# Minibinder mutations against 6-pyruvoyl tetrahydropterin synthase

The target was 6-pyruvoyl tetrahydropterin synthase from an unclassified member of Candidatus Altiarchaeales.

Target sequence, possibly a single domain: MKIEIHNMEFSAAHFLIEHDKCSRMHGHNWRLSVVGEGEIDKNGFVMDFSEFKRVVRGVVVKYDRRILIPTENEQIKIKEIDSELELSVGDKSYVFPKRDCLLLPLSNVTCEELAVLFWNEIRNKLGRVFESMEVLIEEKKGQGARYKKMVRGI

Starting minibinder, 66 residues: GVTIDAADYTRDELLEALRRHRDRPVTLRSARGRTTVIESGSPELYQQIVDAYAEAYDDGDPLRIR

Backbone model:
Amino acid sequence: MKIEIHNMEFSAAHFLIEHDKCSRMHGHNWRLSVVGEGEIDKNGFVMDFSEFKRVVRGVVVKYDRRILIPTENEQIKIKEIDSELELSVGDKSYVFPKRDCLLLPLSNVTCEELAVLFWNEIRNKLGRVFESMEVLIEEKKGQGARYKKMVRGI
Amino acid sequence: GVTIDAADYTRDELLEALRRHRDRPVTLRSARGRTTVIESGSPELYQQIVDAYAEAYDDGDPLRIR
């Protein structure tokens, strides 16, 4: 049995890292959808929707109104100066308030890498509720990445 | 600078190692072979990076123990 939460939105800015050329800083209204699959319990539930929504919102809210910074990329050098971050990306540099930035364990902030990251963060908070879980991240309607994985035992 | 391999540490050990080297450039290498380069950082920045590692990886994550 599958249960689903769709269109959990957040507004965030990012840039893409390429070997020849970096993309310019820009933003999206990103959309997250989550599908959980499991057995119906003795009370007729796979999981309580209120709890499911609460967990997913708790993950999404961290990304809202943030600049998403991929930290696992040798092309990015991070320098903290007081309350600011200086980011060196190839021959470009950025300076942002530290509180506007969200540092992510990604090599590039793509829909593909975000889908895996959201899957792991949601799974870590939900535990073993589902047999499998699928995440869809869209940067705009009709353009996104889908990641499905079995939720293996602890 | 110093190079730290995250695969060699628990979460608490990694955080302590990063804090010990806060006054010099740090190159942090993940178990997946990816590299984070920090020219300078506060203890709070290092905490954020370690927490991000701990929250993000499912398989082969060296930090999932704690």
């Amino acid at each position: 049995m599958k249960i689903e939460i769709h269109n959990m939105e957040f507004s965030a800015a990012h840039f893409l890292i390429e070997h020849d050329k970096c993309s310019r800083m820009h933003g999206h209204n990103w959309r997250l959808s989550v599908v959980g699959e499991g057995e119906i319990d003795k009370n007729g539930f796979v999981m309580d929707f209120s709890e499911f929504k609460r967990v997913v919102r708790g993950v999404v809210v961290k990304y809202d109104r943030r600049i998403l910074i991929p930290t696992e990329n040798e092309q990015i050098k991070i320098k903290e100066i007081d309350s600011e971050l200086e980011l060196s990306v190839g021959d470009k540099s950025y300076v942002f308030p530290k509180r506007d930035c969200l540092l992510l364990p990604l090599s590039n902030v793509t829909c593909e890498e975000l889908a895996v990251l959201f899957w792991n963060e949601i799974r870590n908070k939900l535990g073993r509720v589902f047999e499998s879980m699928e995440v869809l991240i869209e940067e705009k309607k009709g353009q996104g990445a889908r990641y499905k994985k079995m939720v293996r035992g602890i | 600078g110093v190079t730290i391999d995250a695969a060699d540490y628990t979460r608490d050990e990694l955080l302590e190692a990063l804090r010990r080297h806060r006054d010099r450039p740090v190159t942090l290498r993940s178990a997946r072979g990816r590299t984070t380069v920090i020219e300078s950082g506060s203890p709070e920045l290092y905490q954020q990076i370690v927490d991000a590692y701990a929250e993000a990886y499912d398989d082969g994550d060296p930090l999932r123990i704690r």

The site comprised a loop and strand at target T71 to E80, a patch around target L103 and P105, and helical target residues including E113 and N124. The binder paired its third strand with the first stretch and laid its second helix across the patch.

Every structure and binding verdict here came from prediction rather than measurement. Each candidate carried mutations in the binder and was compared with the parent, the best design up to that point.

## E44->P, L45->I, E55->D

On a quick pass, this set was predicted to hurt binding. In the parent's second helix, L45 rested against target E80 and L103, E55 formed a salt bridge with target K62, and E44 had no stable partner. The candidate could not be placed reliably, so the cause stayed unclear, though all three replacements generally suit helices less well.

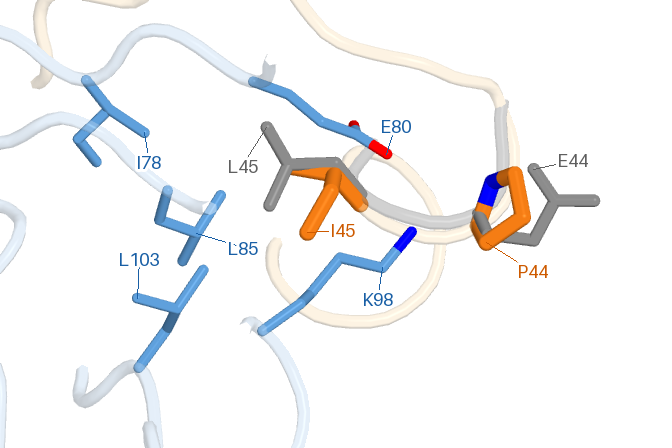
L45->I and E44->P near target E80, L85 and L103, with old side chains gray, new ones orange and target residues blue. Each close-up shows one of several predicted models, with close polar atoms joined by dashes; only those that persist from model to model count as bonds in the text.

## E39->Q, E44->M, A52->I

With these mutations, the binder was predicted to bind about as before, and the parent stayed. Binder Q39 kept the loop's backbone hydrogen bond to target I78. In the binder helix, M44 grazed target K98 and I52 reached target L103 as well as P105. The added packing may have been offset by polar contacts lost at binder S40 and E55.

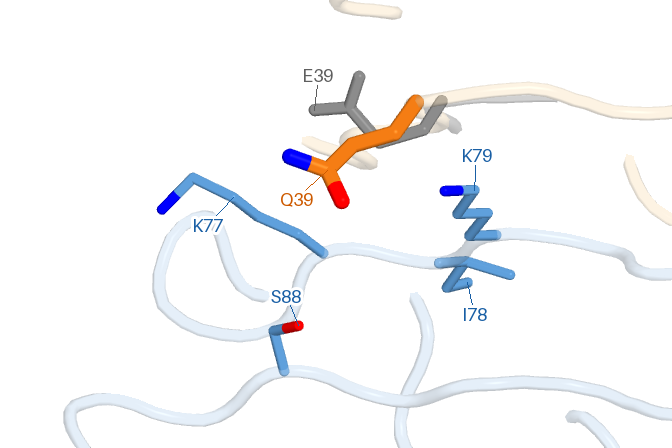
E39->Q beside target K77, I78 and K79.

## T36->S, G41->A

Basically, this pair pushed predicted binding upward, and the candidate became the parent. In the third strand, binder S36 kept threonine's hydrogen bond to the target T71 backbone but gave up its packing there. Binder A41, like the glycine, only brushed target E80, though it may have stiffened the loop. Binder V37 and I49 gained packing on target E74 and L103, respectively, suggesting a closer fit.

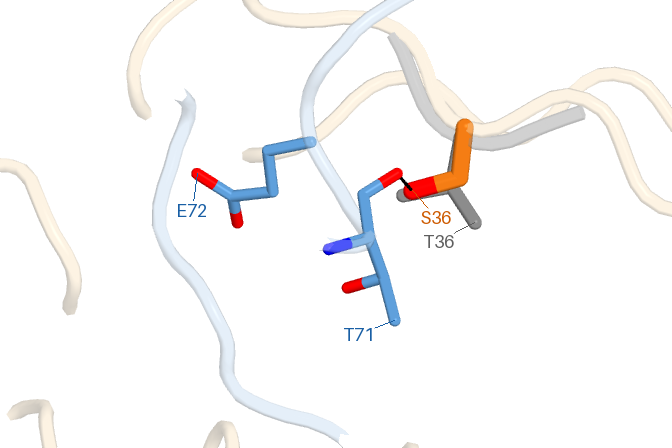
T36->S beside target T71 and E72.

## S42->Y

At first look, S42->Y seemed to hurt predicted binding badly. The binder's loop serine had hydrogen-bonded to target E80 through both backbone and side chain, whereas the tyrosine candidate found no dependable binding position. A bulky ring probably could not reproduce that short-range geometry.

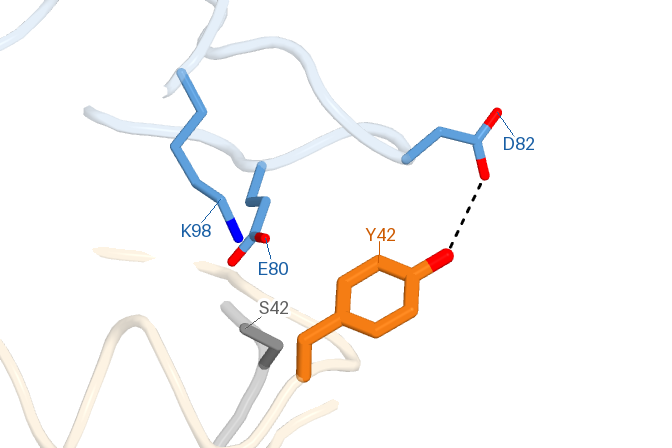
S42->Y near target E80, D82 and K98.

## E44->A, E55->K, D58->L

Once these were introduced, the modelled binder held the target more loosely. Binder K55 kept its backbone bond to target N124 but replaced attraction to target K62 with a like-charge pairing, a plausible penalty. Binder position 58 went from skimming target R123 to lying against target N124, while A44 stayed uninvolved.

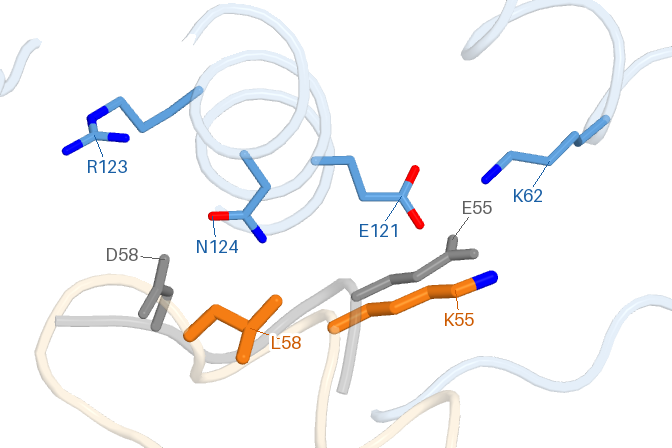
E55->K and D58->L among target K62, E121, R123 and N124.

## R32->G, L45->M, D61->P

Together, these pushed computed binding downward. Glycine removed binder R32's salt bridge to target E72 and its hydrogen bond to the target P105 backbone. Binder M45 kept leucine's neighbours, and position 61 had no lasting contact either way. The lost loop arginine was the likeliest cause, but it was not tested alone.

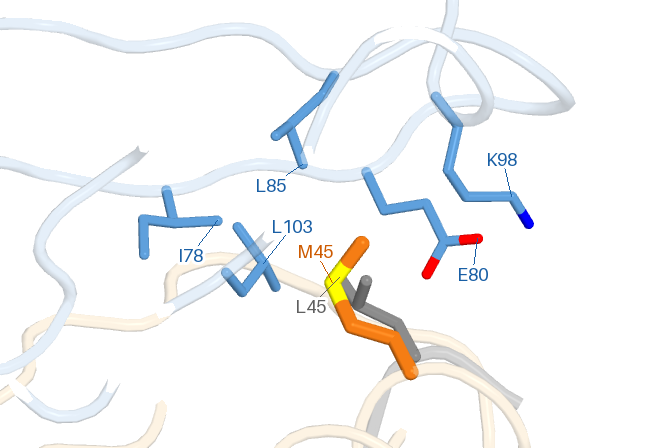
L45->M near target E80, L85 and L103.

## S30->Y

A quick pass predicted that S30->Y helped binding, and it was carried forward. Serine in the binder's second strand had hardly reached target E72, whereas tyrosine packed against it, apparently filling a gap. Binder E55 lost its salt bridge to target K62, so that pairing seemed dispensable.

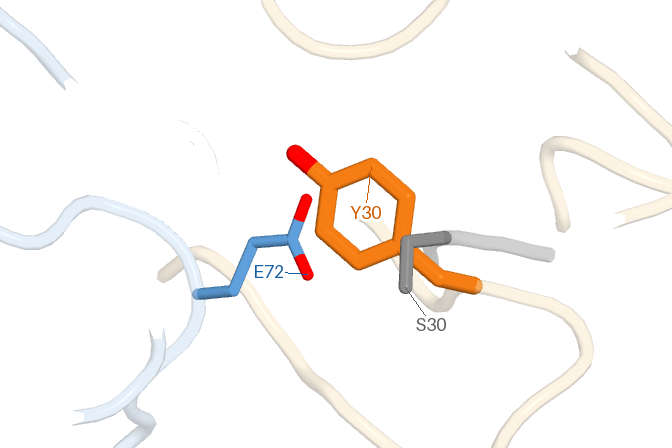
S30->Y beside target E72.

## I38->V, I49->V, R64->K

With this set in place, the binder was predicted to bind far more loosely. Shortening binder I49 in the helix reduced its packing on target L103 to a glancing touch. Binder position 38 still only grazed target I78, and position 64 stayed off the interface. Binder S40 also lost a hydrogen bond to the target E80 backbone. The smaller side chains may have left the region underpacked.

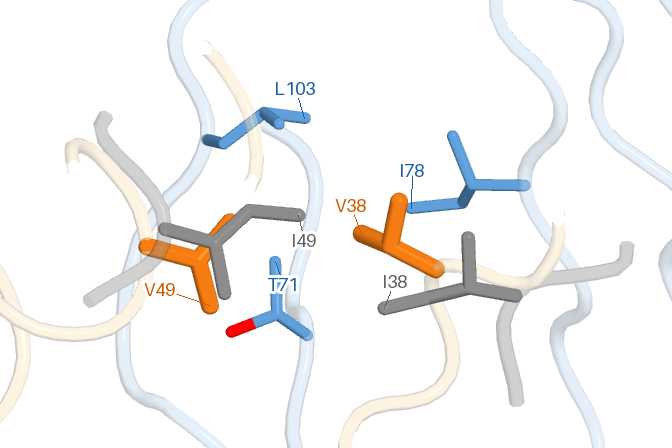
I49->V and I38->V near target T71, I78 and L103.

## Y30->S, S36->T, V37->E

Basically, these drove predicted binding sharply downward. The reversions removed the ring from target E72 and restored threonine's packing on target T71. Binder E37 kept valine's contacts but put an acid beside target E74, and binder T35 lost its backbone bond to that residue. Both the reversions and the new charge may have contributed.

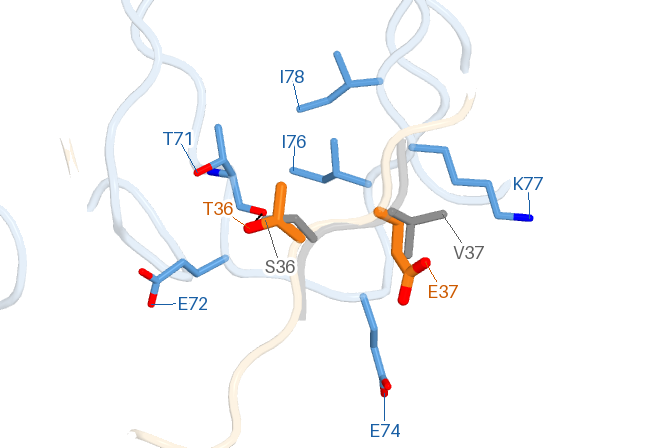
V37->E and S36->T along target T71, E74, K77 and I78.

## A6->V, D58->K, L63->F

In the prediction, this trio seemed to help binding, and all three entered the parent. Binder loop position 58 traded a salt bridge with target K149 for packing on target N124. Nearby, binder E55 gained a hydrogen bond and packing with target N124, and binder D59 paired with target R123. Binder positions 6 and 63 had no persistent target contact before or after, though indirect effects remained possible.

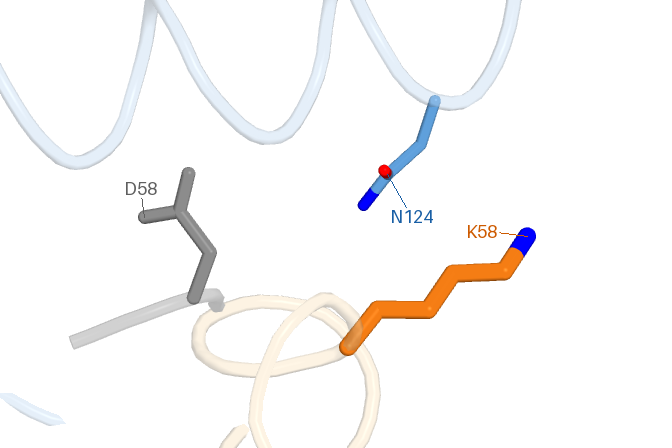
D58->K beside target N124, with the old binder superimposed on the new pose.

## S40->K, Q47->E, Y57->R

Once these were made, the binder was expected to bind more tightly, and the candidate became the parent. Binder helix position 57 exchanged a hydrogen bond to the target P105 backbone for a salt bridge with target E72. Binder K40 kept the backbone pairing with target E80 without serine's additional bond, and position 47 remained out of contact. The new charge pair was a plausible but unisolated source of the gain.

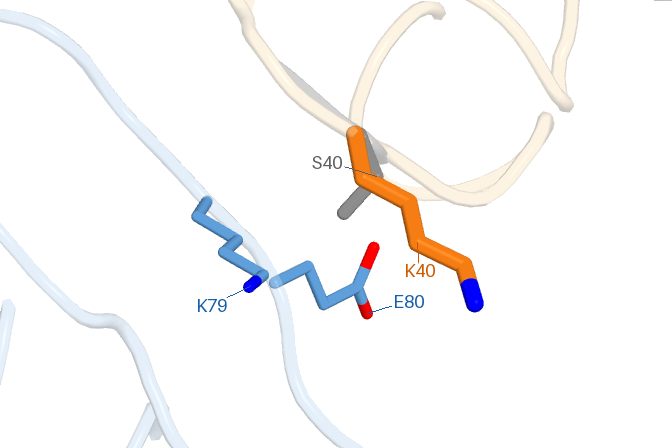
S40->K beside target K79 and E80.

## L45->A, D59->E

This pair sent computed binding steeply downward. Binder L45 had packed against target E80 and L103, while binder D59 only skimmed target I154. No trustworthy complex emerged for the candidate. Removing most of a packed leucine probably mattered more than lengthening a peripheral acid.

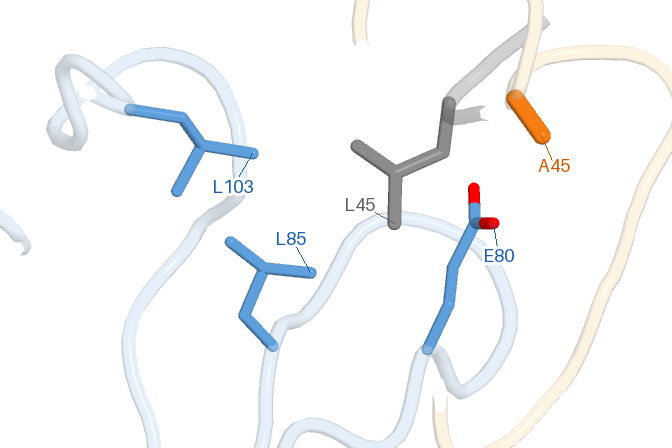
L45->A overlaid on the parent's pose, near target E80, L85 and L103.

## R34->F, V37->I, E55->Q

On a quick pass, these were predicted to hurt binding severely. From the third strand, binder R34 had formed salt bridges with target E72 and E113 and a hydrogen bond with target S107, none of which phenylalanine could supply. The candidate's placement was uncertain, so effects of binder I37 near target K77, or binder Q55 near target N124, could not be separated out.

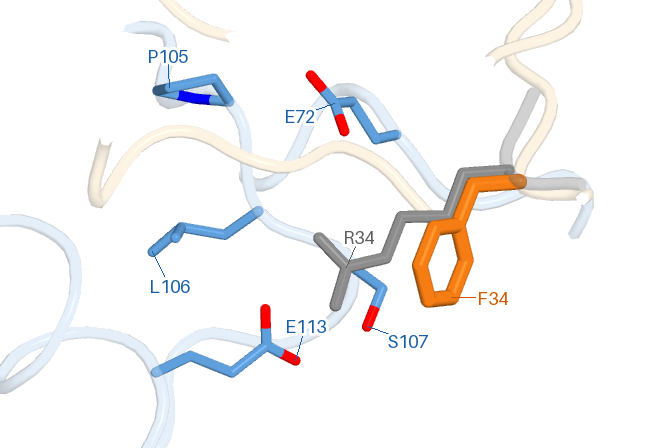
R34->F overlaid on the parent's pose, near target E72, S107 and E113.

## Y30->S

With serine restored, the modelled binder bound far more loosely. Packing against target E72 dwindled to a light touch. Binder R34 also lost its hydrogen bond to target S107, binder E39 its salt bridge to target K79, and binder E55 a hydrogen bond to target N124. The tyrosine therefore seemed to steady the wider interface.

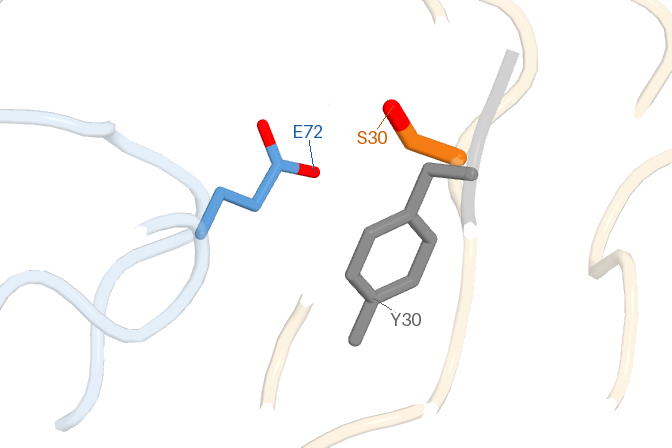
Y30->S beside target E72.

## I38->W, Y53->I

Basically, these pushed predicted binding downward. Binder W38 packed against target T71, I78 and L103, where isoleucine had made little contact, and binder position 53 stayed marginal. However, binder E39 lost its salt bridge to target K79, and binder A56 its packing on target P105. The large ring may have gained local contact at the expense of overall fit.

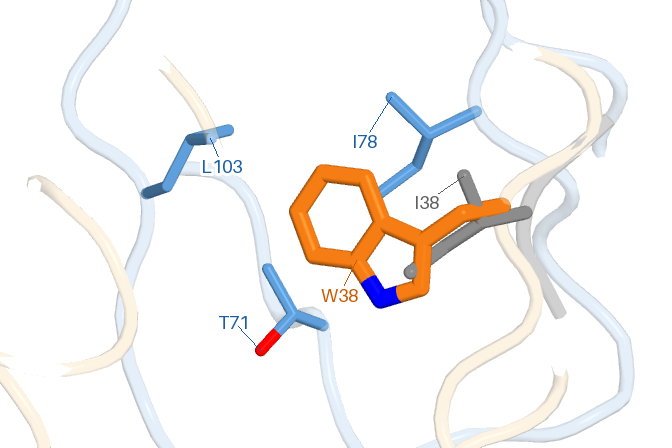
I38->W near target T71, I78 and L103.

## R34->H, S42->K, E55->Y

At first look, this set seemed to hurt computed binding greatly. It replaced the binder side chains that had bonded to target E72 and E113, to target E80, and to target N124, and the candidate had no reliable docked arrangement. Histidine, shorter and mostly neutral, was probably a poor substitute for arginine, though any of the three could have contributed.

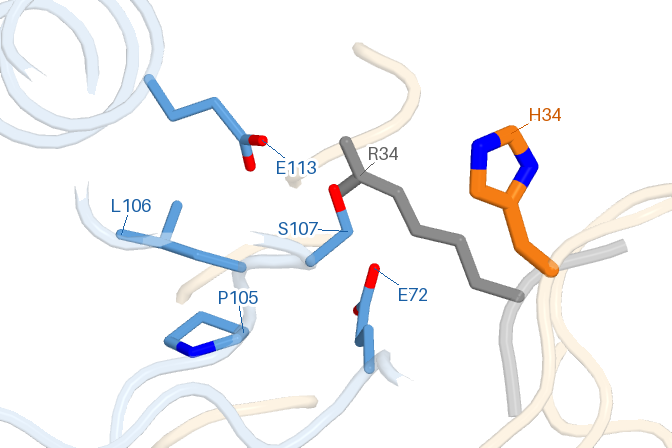
R34->H near target E72, S107 and E113.

## T35->M, V37->A, L45->N

With these mutations, the binder was predicted to hold on far more weakly. Binder T35 and V37 had made backbone bonds to target N73 and I78, respectively, with V37 also lying against target E74 and K77. The new contacts could not be determined. Trimming the valine and putting polar asparagine by target L103 plausibly weakened both strand and helix packing.

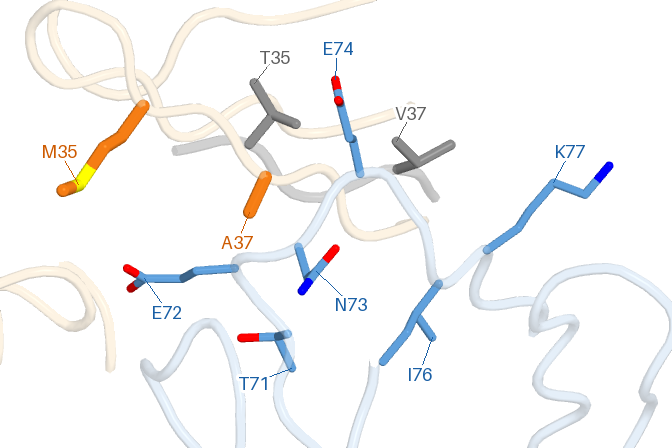
T35->M and V37->A overlaid on the parent's pose, along target N73, E74 and K77.

## I38->S, A56->V

These two pushed predicted binding far downward. Binder A56 had sat against target P105 while its backbone bonded to target N120, and binder I38 had only brushed target I78. The candidate gave no convincing pose. Valine may have crowded the helix contact, or serine may have removed hydrophobic support within the binder.

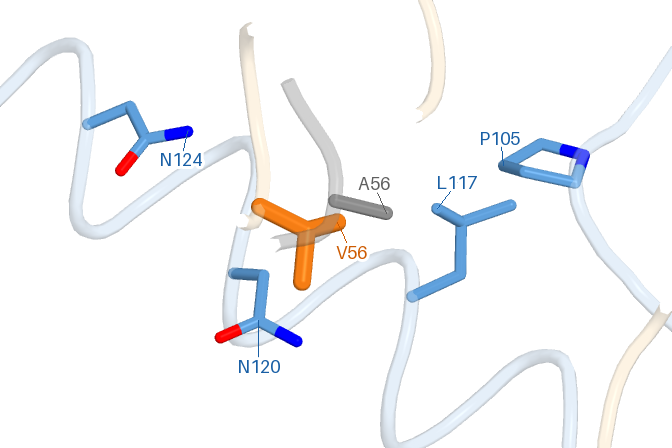
A56->V overlaid on the parent's pose, near target P105, L117 and N120.

## Y30->F

A quick pass predicted that Y30->F hurt binding. The ring still lay against target E72, but binder R34 lost its hydrogen bond to target S107 and binder E55 its packing on target N124. Binder T35 regained a backbone bond to target E74. The penalty was smaller than with serine, suggesting that ring and hydroxyl both contributed.

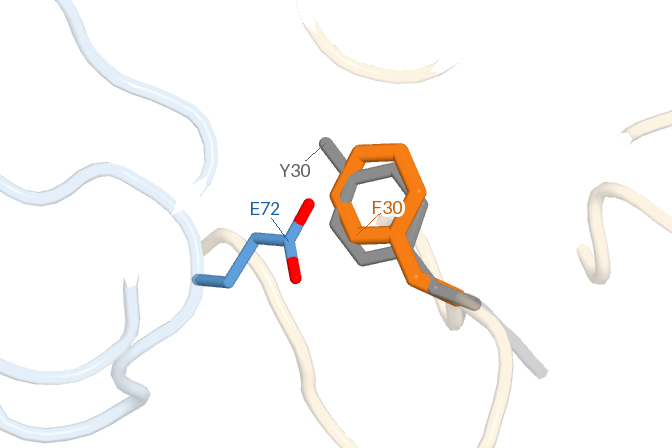
Y30->F beside target E72.

## The resulting design

The best design was the candidate that introduced S40->K, Q47->E and Y57->R. It also carried A6->V, S30->Y, T36->S, G41->A, D58->K and L63->F, and was predicted to bind far better than the start, with a confidently modelled interface.

Final sequence: GVTIDVADYTRDELLEALRRHRDRPVTLRYARGRTSVIEKASPELYEQIVDAYAEARKDGDPFRIR

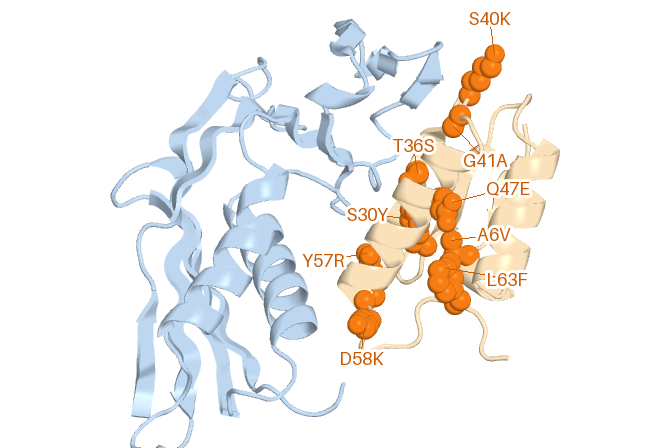
The final complex, with the target pale blue, the binder pale orange and side chains that differ from the start as orange spheres.

## What this target wanted from a binder

The predictions favored a strand and loop whose backbone, at binder positions 35, 37, 39 and 40, paired with target N73, I78 and E80. Around acidic target E72, they favored tyrosine at binder position 30 and arginines at 34 and 57, and probably 32, with R34 also reaching target E113.

Near target L103 and P105, the preferred binder helix offered full-sized aliphatic side chains at L45 and I49 and a small one at A56. Small hydroxyl side chains suited binder positions 36 and 42, while binder E55 and K58 lay against target N124.

The clearest things to avoid, from single mutations, were tyrosine at binder position 42 and loss of the ring or hydroxyl at 30. Combined mutations argued more tentatively against replacing binder R34, shrinking I38, L45 or I49, enlarging I38 or A56, and placing an acid at 37 or a lysine at 55.